Let's begin with a leucine. It sits on a helix of our target, an archaeal TfoX N-terminal domain-containing protein, offering a greasy side chain in a site dotted with aspartates. Facing it is a 93-residue minibinder.

Here is the target: MILDQRAISLADLGLAVDILSDVKAKKMFGANAFAHQNKVFCMVAKTGEMVFKFDVQEVYDRMVTDFEAKPWSPTKRSFGNWLELPKTYCDDQDIILEWAALAHGSI

And here is the starting binder: NDDEIFTKEEALNFVKILEERVEKIEKKLAKVPPRGKVRVLLAQIRFLLRQIRILLAEVKRRAKAGQVVQKVVKRILALYKKVHKLYREVKAN

This is the structural model for those sequences.
Amino acid sequence: MILDQRAISLADLGLAVDILSDVKAKKMFGANAFAHQNKVFCMVAKTGEMVFKFDVQEVYDRMVTDFEAKPWSPTKRSFGNWLELPKTYCDDQDIILEWAALAHGSI
Amino acid sequence: NDDEIFTKEEALNFVKILEERVEKIEKKLAKVPPRGKVRVLLAQIRFLLRQIRILLAEVKRRAKAGQVVQKVVKRILALYKKVHKLYREVKAN
């Protein structure tokens, strides 16, 4: 069940970041990540979820509130300023683009 | 190199998810007035969605026969990305 989820998530995230400036793809520990100015700001985890880093606290808090987003917790502990895009939005390209653009802009 | 082999269950789930995505896109297209340049873009998108549906049926057939699906899956995802890029042009007009 994982390869189908990763392939689709990567296509969806790739579409979103394709219109953002100065983005480089990177592979990291089974994840497909994207970086701007050498800082990774989003990725598809090896388990298929789309995750985004928001280094501006106001933006982070807004995404939590507006989307009921949860901190990304790959090891049962949350990871810094990383939020997982809830599954209910993963088929919405406009929301994926909004999240990617805000994470990219936080750099 | 992401040429990992899809299991039968993964291939069938891929088909299910993409069919839902295609249906959702078709519903969005039906709400768009077909004027000028947009009319041509809508026709292009509908053609690509039909090709995706044909290829999804092929993935299902190969998966049930225990055959490799990766090349067909890659083709589907390429068309899926093209659909979304064209849909962005629809929204810009």

That leucine is the target's Leu15, and it meets the binder's third helix. The binder's first helix covers the target's Ile8, and its opening loop lies against the target's Leu3. Each round makes substitutions in the reference, our best binder so far. However plausible they look, all structures and binding effects here are predictions, not measurements.

## Round 1: Arg21Tyr

What Arg21Tyr does, basically, is sharply reduce predicted binding. In the first helix, arginine forms a salt bridge with the target's Asp12 and rests against its Asp91. Tyrosine yields no reliable pose, perhaps because a neutral ring suits this acidic spot poorly.

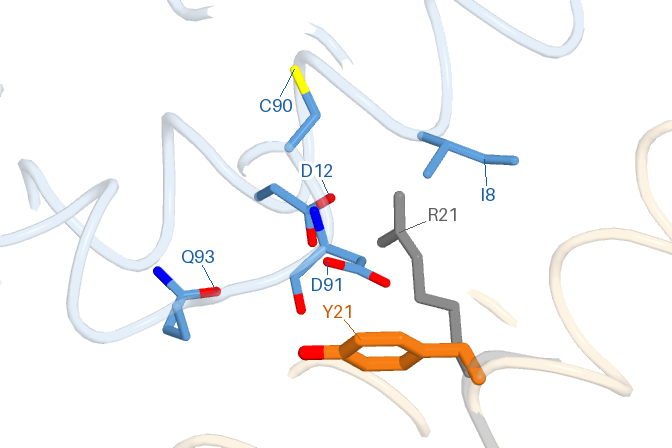
Arg21Tyr laid onto the earlier pose near the target's Asp12 and Asp91, with the old side chain gray, the new orange and target residues blue. Only one of the repeated predictions is pictured each time, with dashes for its possible hydrogen bonds; the discussion ignores those that don't recur across predictions.

## Round 2: Arg88Val

As a result of Arg88Val, predicted affinity decreases steeply. This third-helix arginine hydrogen-bonds to the backbone of the target's Leu15. Valine's side chain cannot donate that bond, which may be why the complex becomes uncertain.

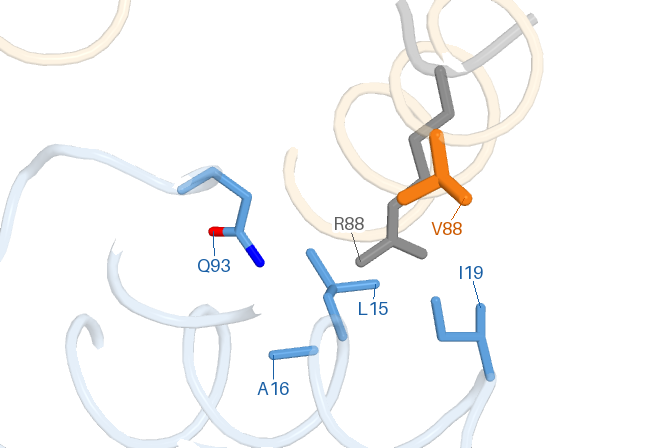
Arg88Val beside the target's Leu15, Ala16 and Ile19.

## Round 3: Leu18Phe

Once Leu18Phe is introduced, we have a much weaker binder by prediction. From the first helix, leucine touches the target's Ile8. Phenylalanine is also hydrophobic, yet no convincing arrangement emerges; the ring may simply be too bulky.

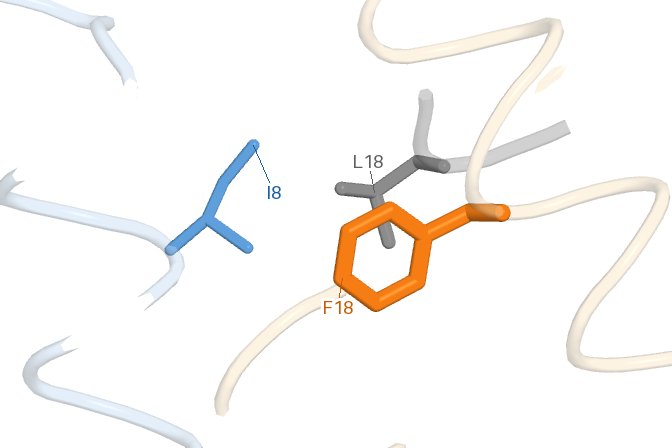
Leu18Phe next to the target's Ile8.

## Round 4: Arg21Lys and Arg35Lys

With Arg21Lys and Arg35Lys, much of the predicted affinity is lost. Lys21 bridges to the target's Asp12 and Asp91 and touches its Ile8, while loop position 35 makes no lasting target contact before or after. The contacts don't explain this loss.

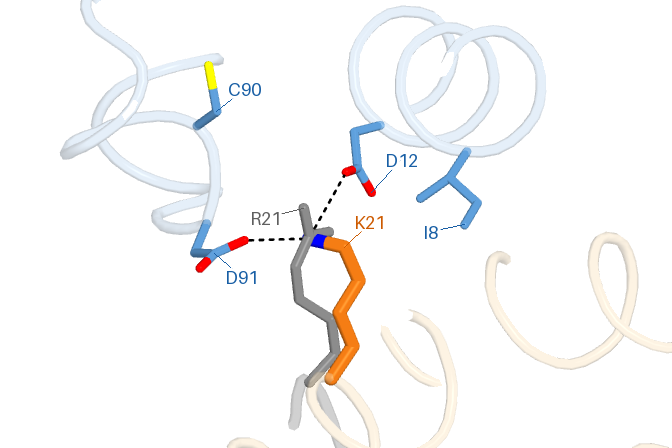
Arg21Lys among the target's Ile8, Asp12 and Asp91.

## Round 5: Phe6Asn

In the modelled complex, Phe6Asn is an affinity-reducing change. The loop's phenylalanine lies against the target's Leu3 and Asp4; small, polar asparagine holds neither. The binder's Ile5 picks up Asp4, but its Glu4 lets go of the target's Leu3 and Arg6, suggesting that the ring steadies the loop.

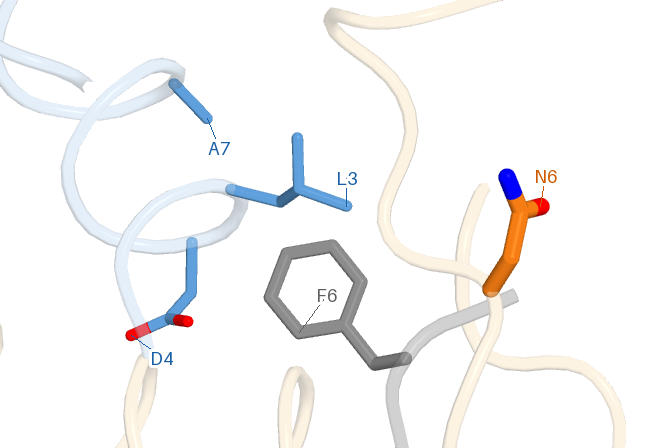
Phe6Asn near the target's Leu3, Asp4 and Ala7.

## Round 6: His84Asn

What His84Asn does is cut predicted binding severely. Histidine, in the third helix, leans on the target's Leu15. With asparagine we get no trustworthy pose, so the ring's broader surface probably matters.

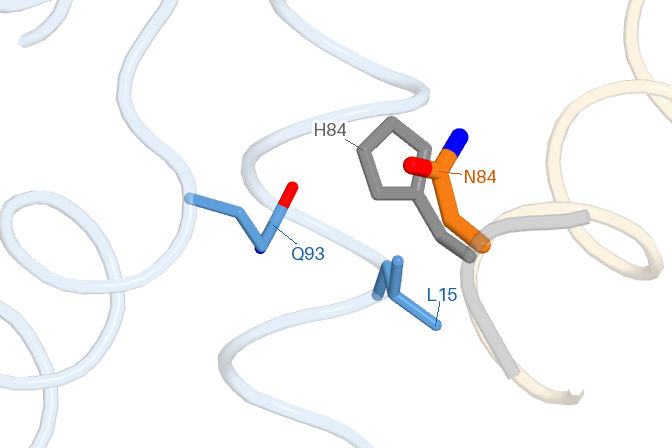
His84Asn beside the target's Leu15 and Gln93.

## Round 7: Lys81Pro and Lys85Ser

As a result of Lys81Pro and Lys85Ser, computed affinity falls a long way. Both third-helix lysines touch the target's Leu15; Lys81 also reaches its Ala11, and Lys85 pairs with its Asp18. The variant has no dependable pose. Proline disrupts helices and serine is short and uncharged, so either could be responsible.

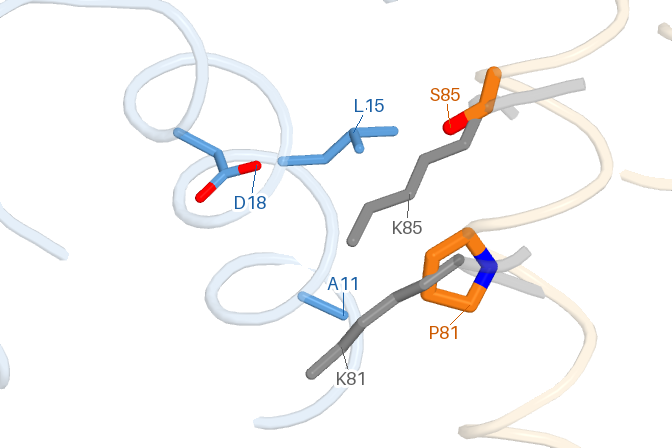
Lys81Pro and Lys85Ser opposite the target's Ala11, Leu15 and Asp18.

## Round 8: Lys81Gln

Once Lys81Gln is introduced, the design is predicted to bind more tightly. Glutamine keeps lysine's contacts with the target's Ala11 and Leu15 and adds a hydrogen bond to the Ala11 backbone. The binder's Leu77 now reaches Ala11 too, and its His84 meets the target's Gln93. The amide seems to seat this helix better. This becomes the reference.

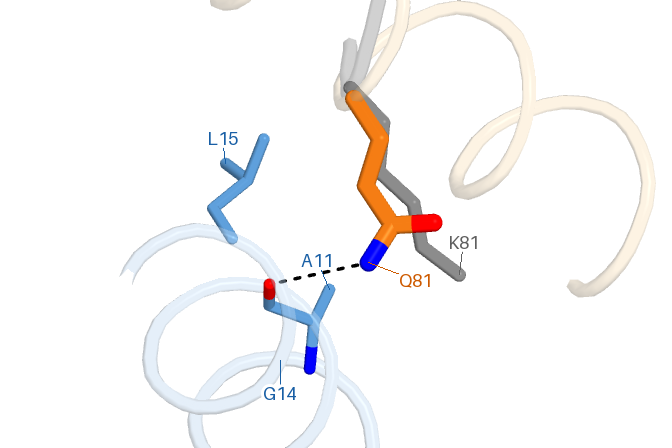
Lys81Gln by the target's Ala11, Gly14 and Leu15.

## Round 9: Glu9Phe and Ile17Phe

With Glu9Phe and Ile17Phe, both in the first helix, a great deal of predicted affinity is lost. Phe9 rests on the target's Met1, which glutamate only grazed, and Phe17 spreads beyond the target's Ile8 to Asp4 and Gln5. But the binder's Asn13 loses its hydrogen bond to Asp4, and its Leu77 leaves the target's Ala11. One or both rings may push the partners out of register.

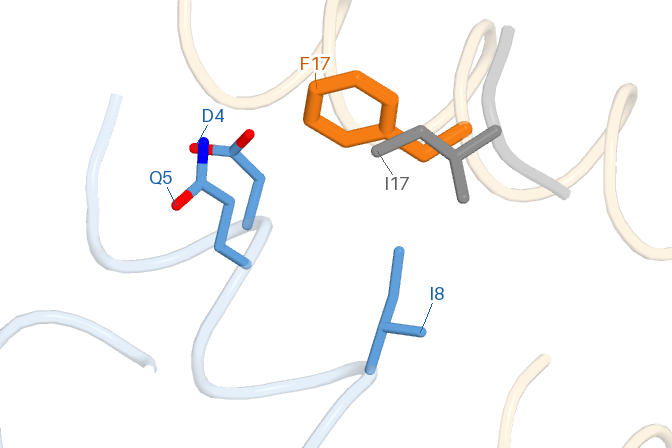
Ile17Phe against the target's Asp4, Gln5 and Ile8.

## Round 10: Lys85Arg and Lys91Arg

For the modelled complex, Lys85Arg with Lys91Arg is an affinity-enhancing change. On the third helix, Arg91 keeps the salt bridge to the target's Asp94. Arg85 only brushes the target's Leu15 and Asp18, where lysine packed and formed a salt bridge. The gain isn't evident from these contacts, and we can't credit either substitution alone. Both enter the reference.

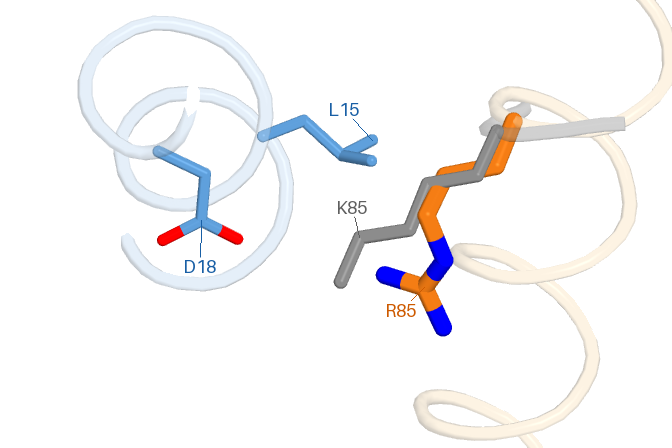
Lys85Arg near the target's Leu15 and Asp18.

## Round 11: Glu10Arg and Arg88Tyr

What Glu10Arg and Arg88Tyr do is greatly reduce predicted binding, leaving no credible pose. Despite the like charge of the target's Asp4 nearby, first-helix Glu10 hydrogen-bonds to the backbone of the target's Ile2 and Leu3. Arginine is a poor substitute for such an acceptor, and the pair also removes Arg88, the donor to the target's Leu15. Either could account for the drop.

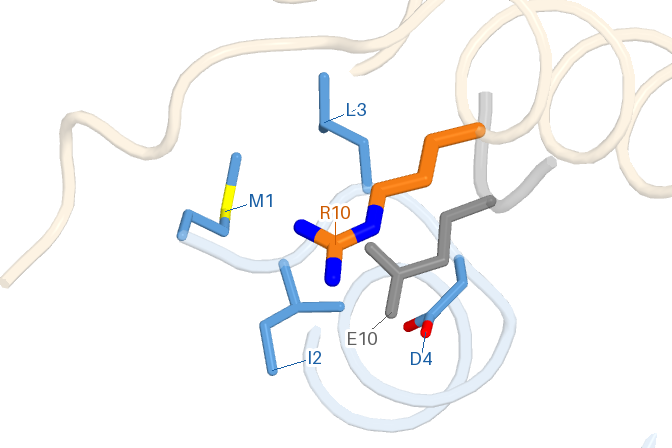
Glu10Arg facing the target's Met1, Ile2, Leu3 and Asp4.

## Round 12: Phe6Trp

As a result of Phe6Trp, predicted affinity increases. Tryptophan keeps the loop's hold on the target's Leu3 and Asp4 and extends to Ala7. Taken with the asparagine result, this suggests that the spot rewards a broad aromatic surface. Trp6 joins the reference.

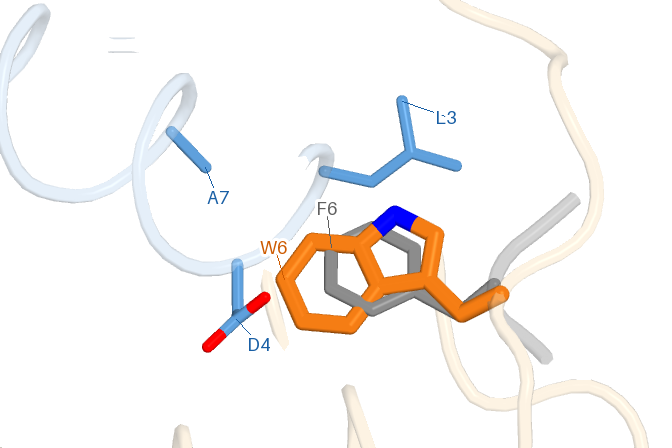
Phe6Trp over the target's Leu3, Asp4 and Ala7.

## Round 13: Phe14Met and Lys24Arg

Once Phe14Met and Lys24Arg enter the first helix, we expect a weaker binder. Methionine still touches the target's Ile8, and arginine still pairs with its Asp91, but the binder's Leu18 loses Ile8. Looser hydrophobic packing is a possible cause, though the substitutions aren't separated.

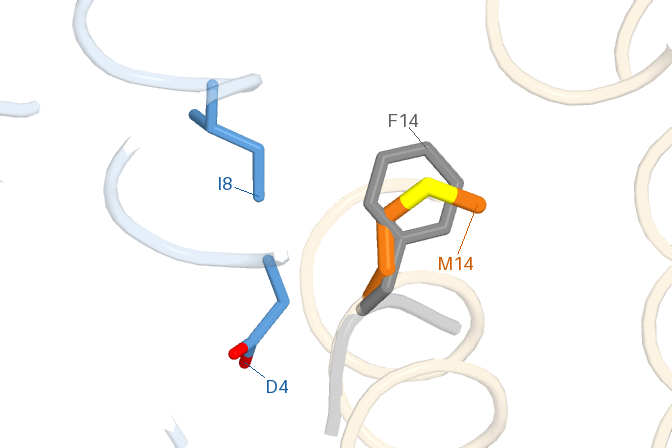
Phe14Met beside the target's Asp4 and Ile8.

## Round 14: His84Ser and Arg91Asn

As a result of His84Ser and Arg91Asn, predicted affinity toward the target is lost. Serine keeps the target's Leu15 but not its Gln93, and asparagine gives up the salt bridge to its Asp94. The binder's Tyr80 also loses its contact with the target's Ala11 and its hydrogen bond to Asp12. Shortening either side chain could have loosened the third helix.

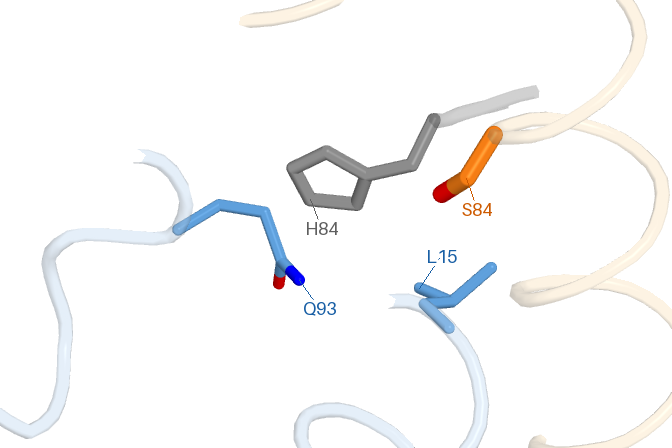
His84Ser near the target's Leu15 and Gln93.

## Round 15: Phe14Tyr

In the computed complex, Phe14Tyr is a strongly affinity-reducing change. With just a hydroxyl added, the ring trades the target's Ile8 for Ala7. The binder's Leu18 also leaves Ile8, and its Arg21 and Lys24 lose the target's Asp91. This hydrophobic cluster apparently fits phenylalanine closely.

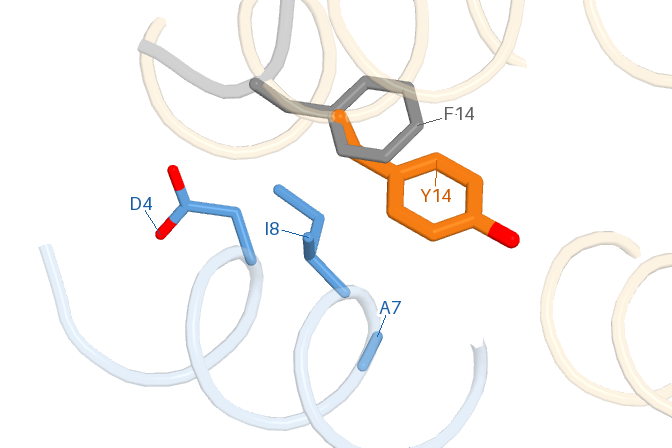
Phe14Tyr among the target's Asp4, Ala7 and Ile8.

## Round 16: Glu4Val and Ile5Leu

What Glu4Val and Ile5Leu do, basically, is leave predicted binding about as it was. In the loop, valine keeps contact with the target's Leu3 but drops the salt bridge to its Arg6, and position 5 still just skims Leu3. That bridge seems dispensable. We keep the reference.

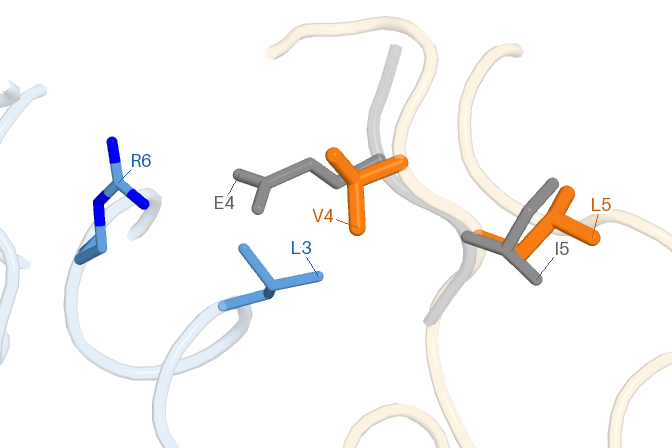
Glu4Val and Ile5Leu by the target's Leu3 and Arg6.

## Round 17: Glu9Gln

With Glu9Gln, predicted affinity roughly holds. Neutral glutamine settles against the target's Met1, which glutamate hardly reached, but this contact at the edge appears to add little. The reference stands.

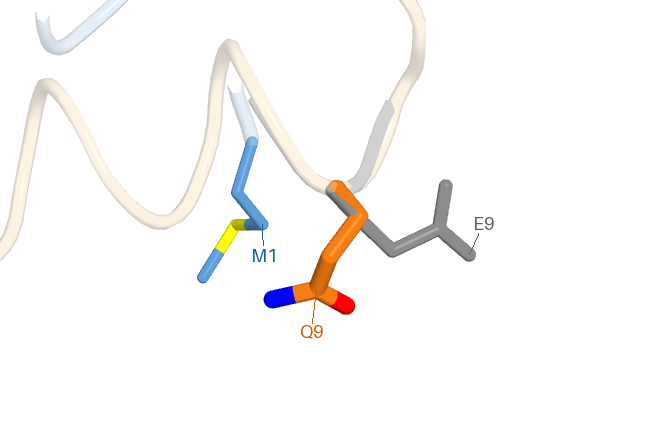
Glu9Gln next to the target's Met1.

## What this target wants

Our best design comes from round 12. It carries Phe6Trp, Lys81Gln, Lys85Arg and Lys91Arg, and is predicted to bind far better than the start, with a confidently modelled interface.

Here is its sequence: NDDEIWTKEEALNFVKILEERVEKIEKKLAKVPPRGKVRVLLAQIRFLLRQIRILLAEVKRRAKAGQVVQKVVKRILALYQKVHRLYREVRAN

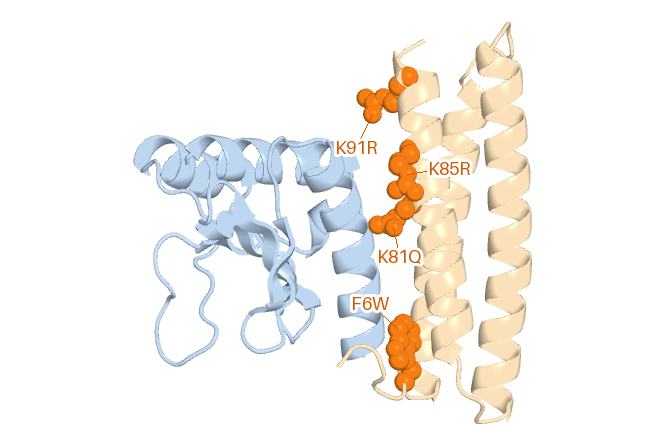
The whole final complex, with the target pale blue, the binder pale orange and side chains that differ from the start as orange spheres.

The predictions favor a large aromatic at binder position 6, over the target's Leu3 and Ala7, and closely fitted hydrophobes, Phe14, Ile17 and Leu18, around its Ile8. Near the target's Leu15, they favor Gln81 and Arg88 bonding to backbone, with His84 supplying a ring and Arg85 alongside. They also favor keeping Glu10 at the start of the target's chain, and the binder's Arg21, Lys24 and Arg91 opposite the target's Asp12, Asp91 and Asp94, though several of these were changed only in pairs.

They argue against extra bulk or polarity around Ile8, small polar side chains at binder positions 6 and 84, replacing Arg21 or Arg88, and probably proline in the third helix. Binder positions 4, 5 and 9 look more forgiving.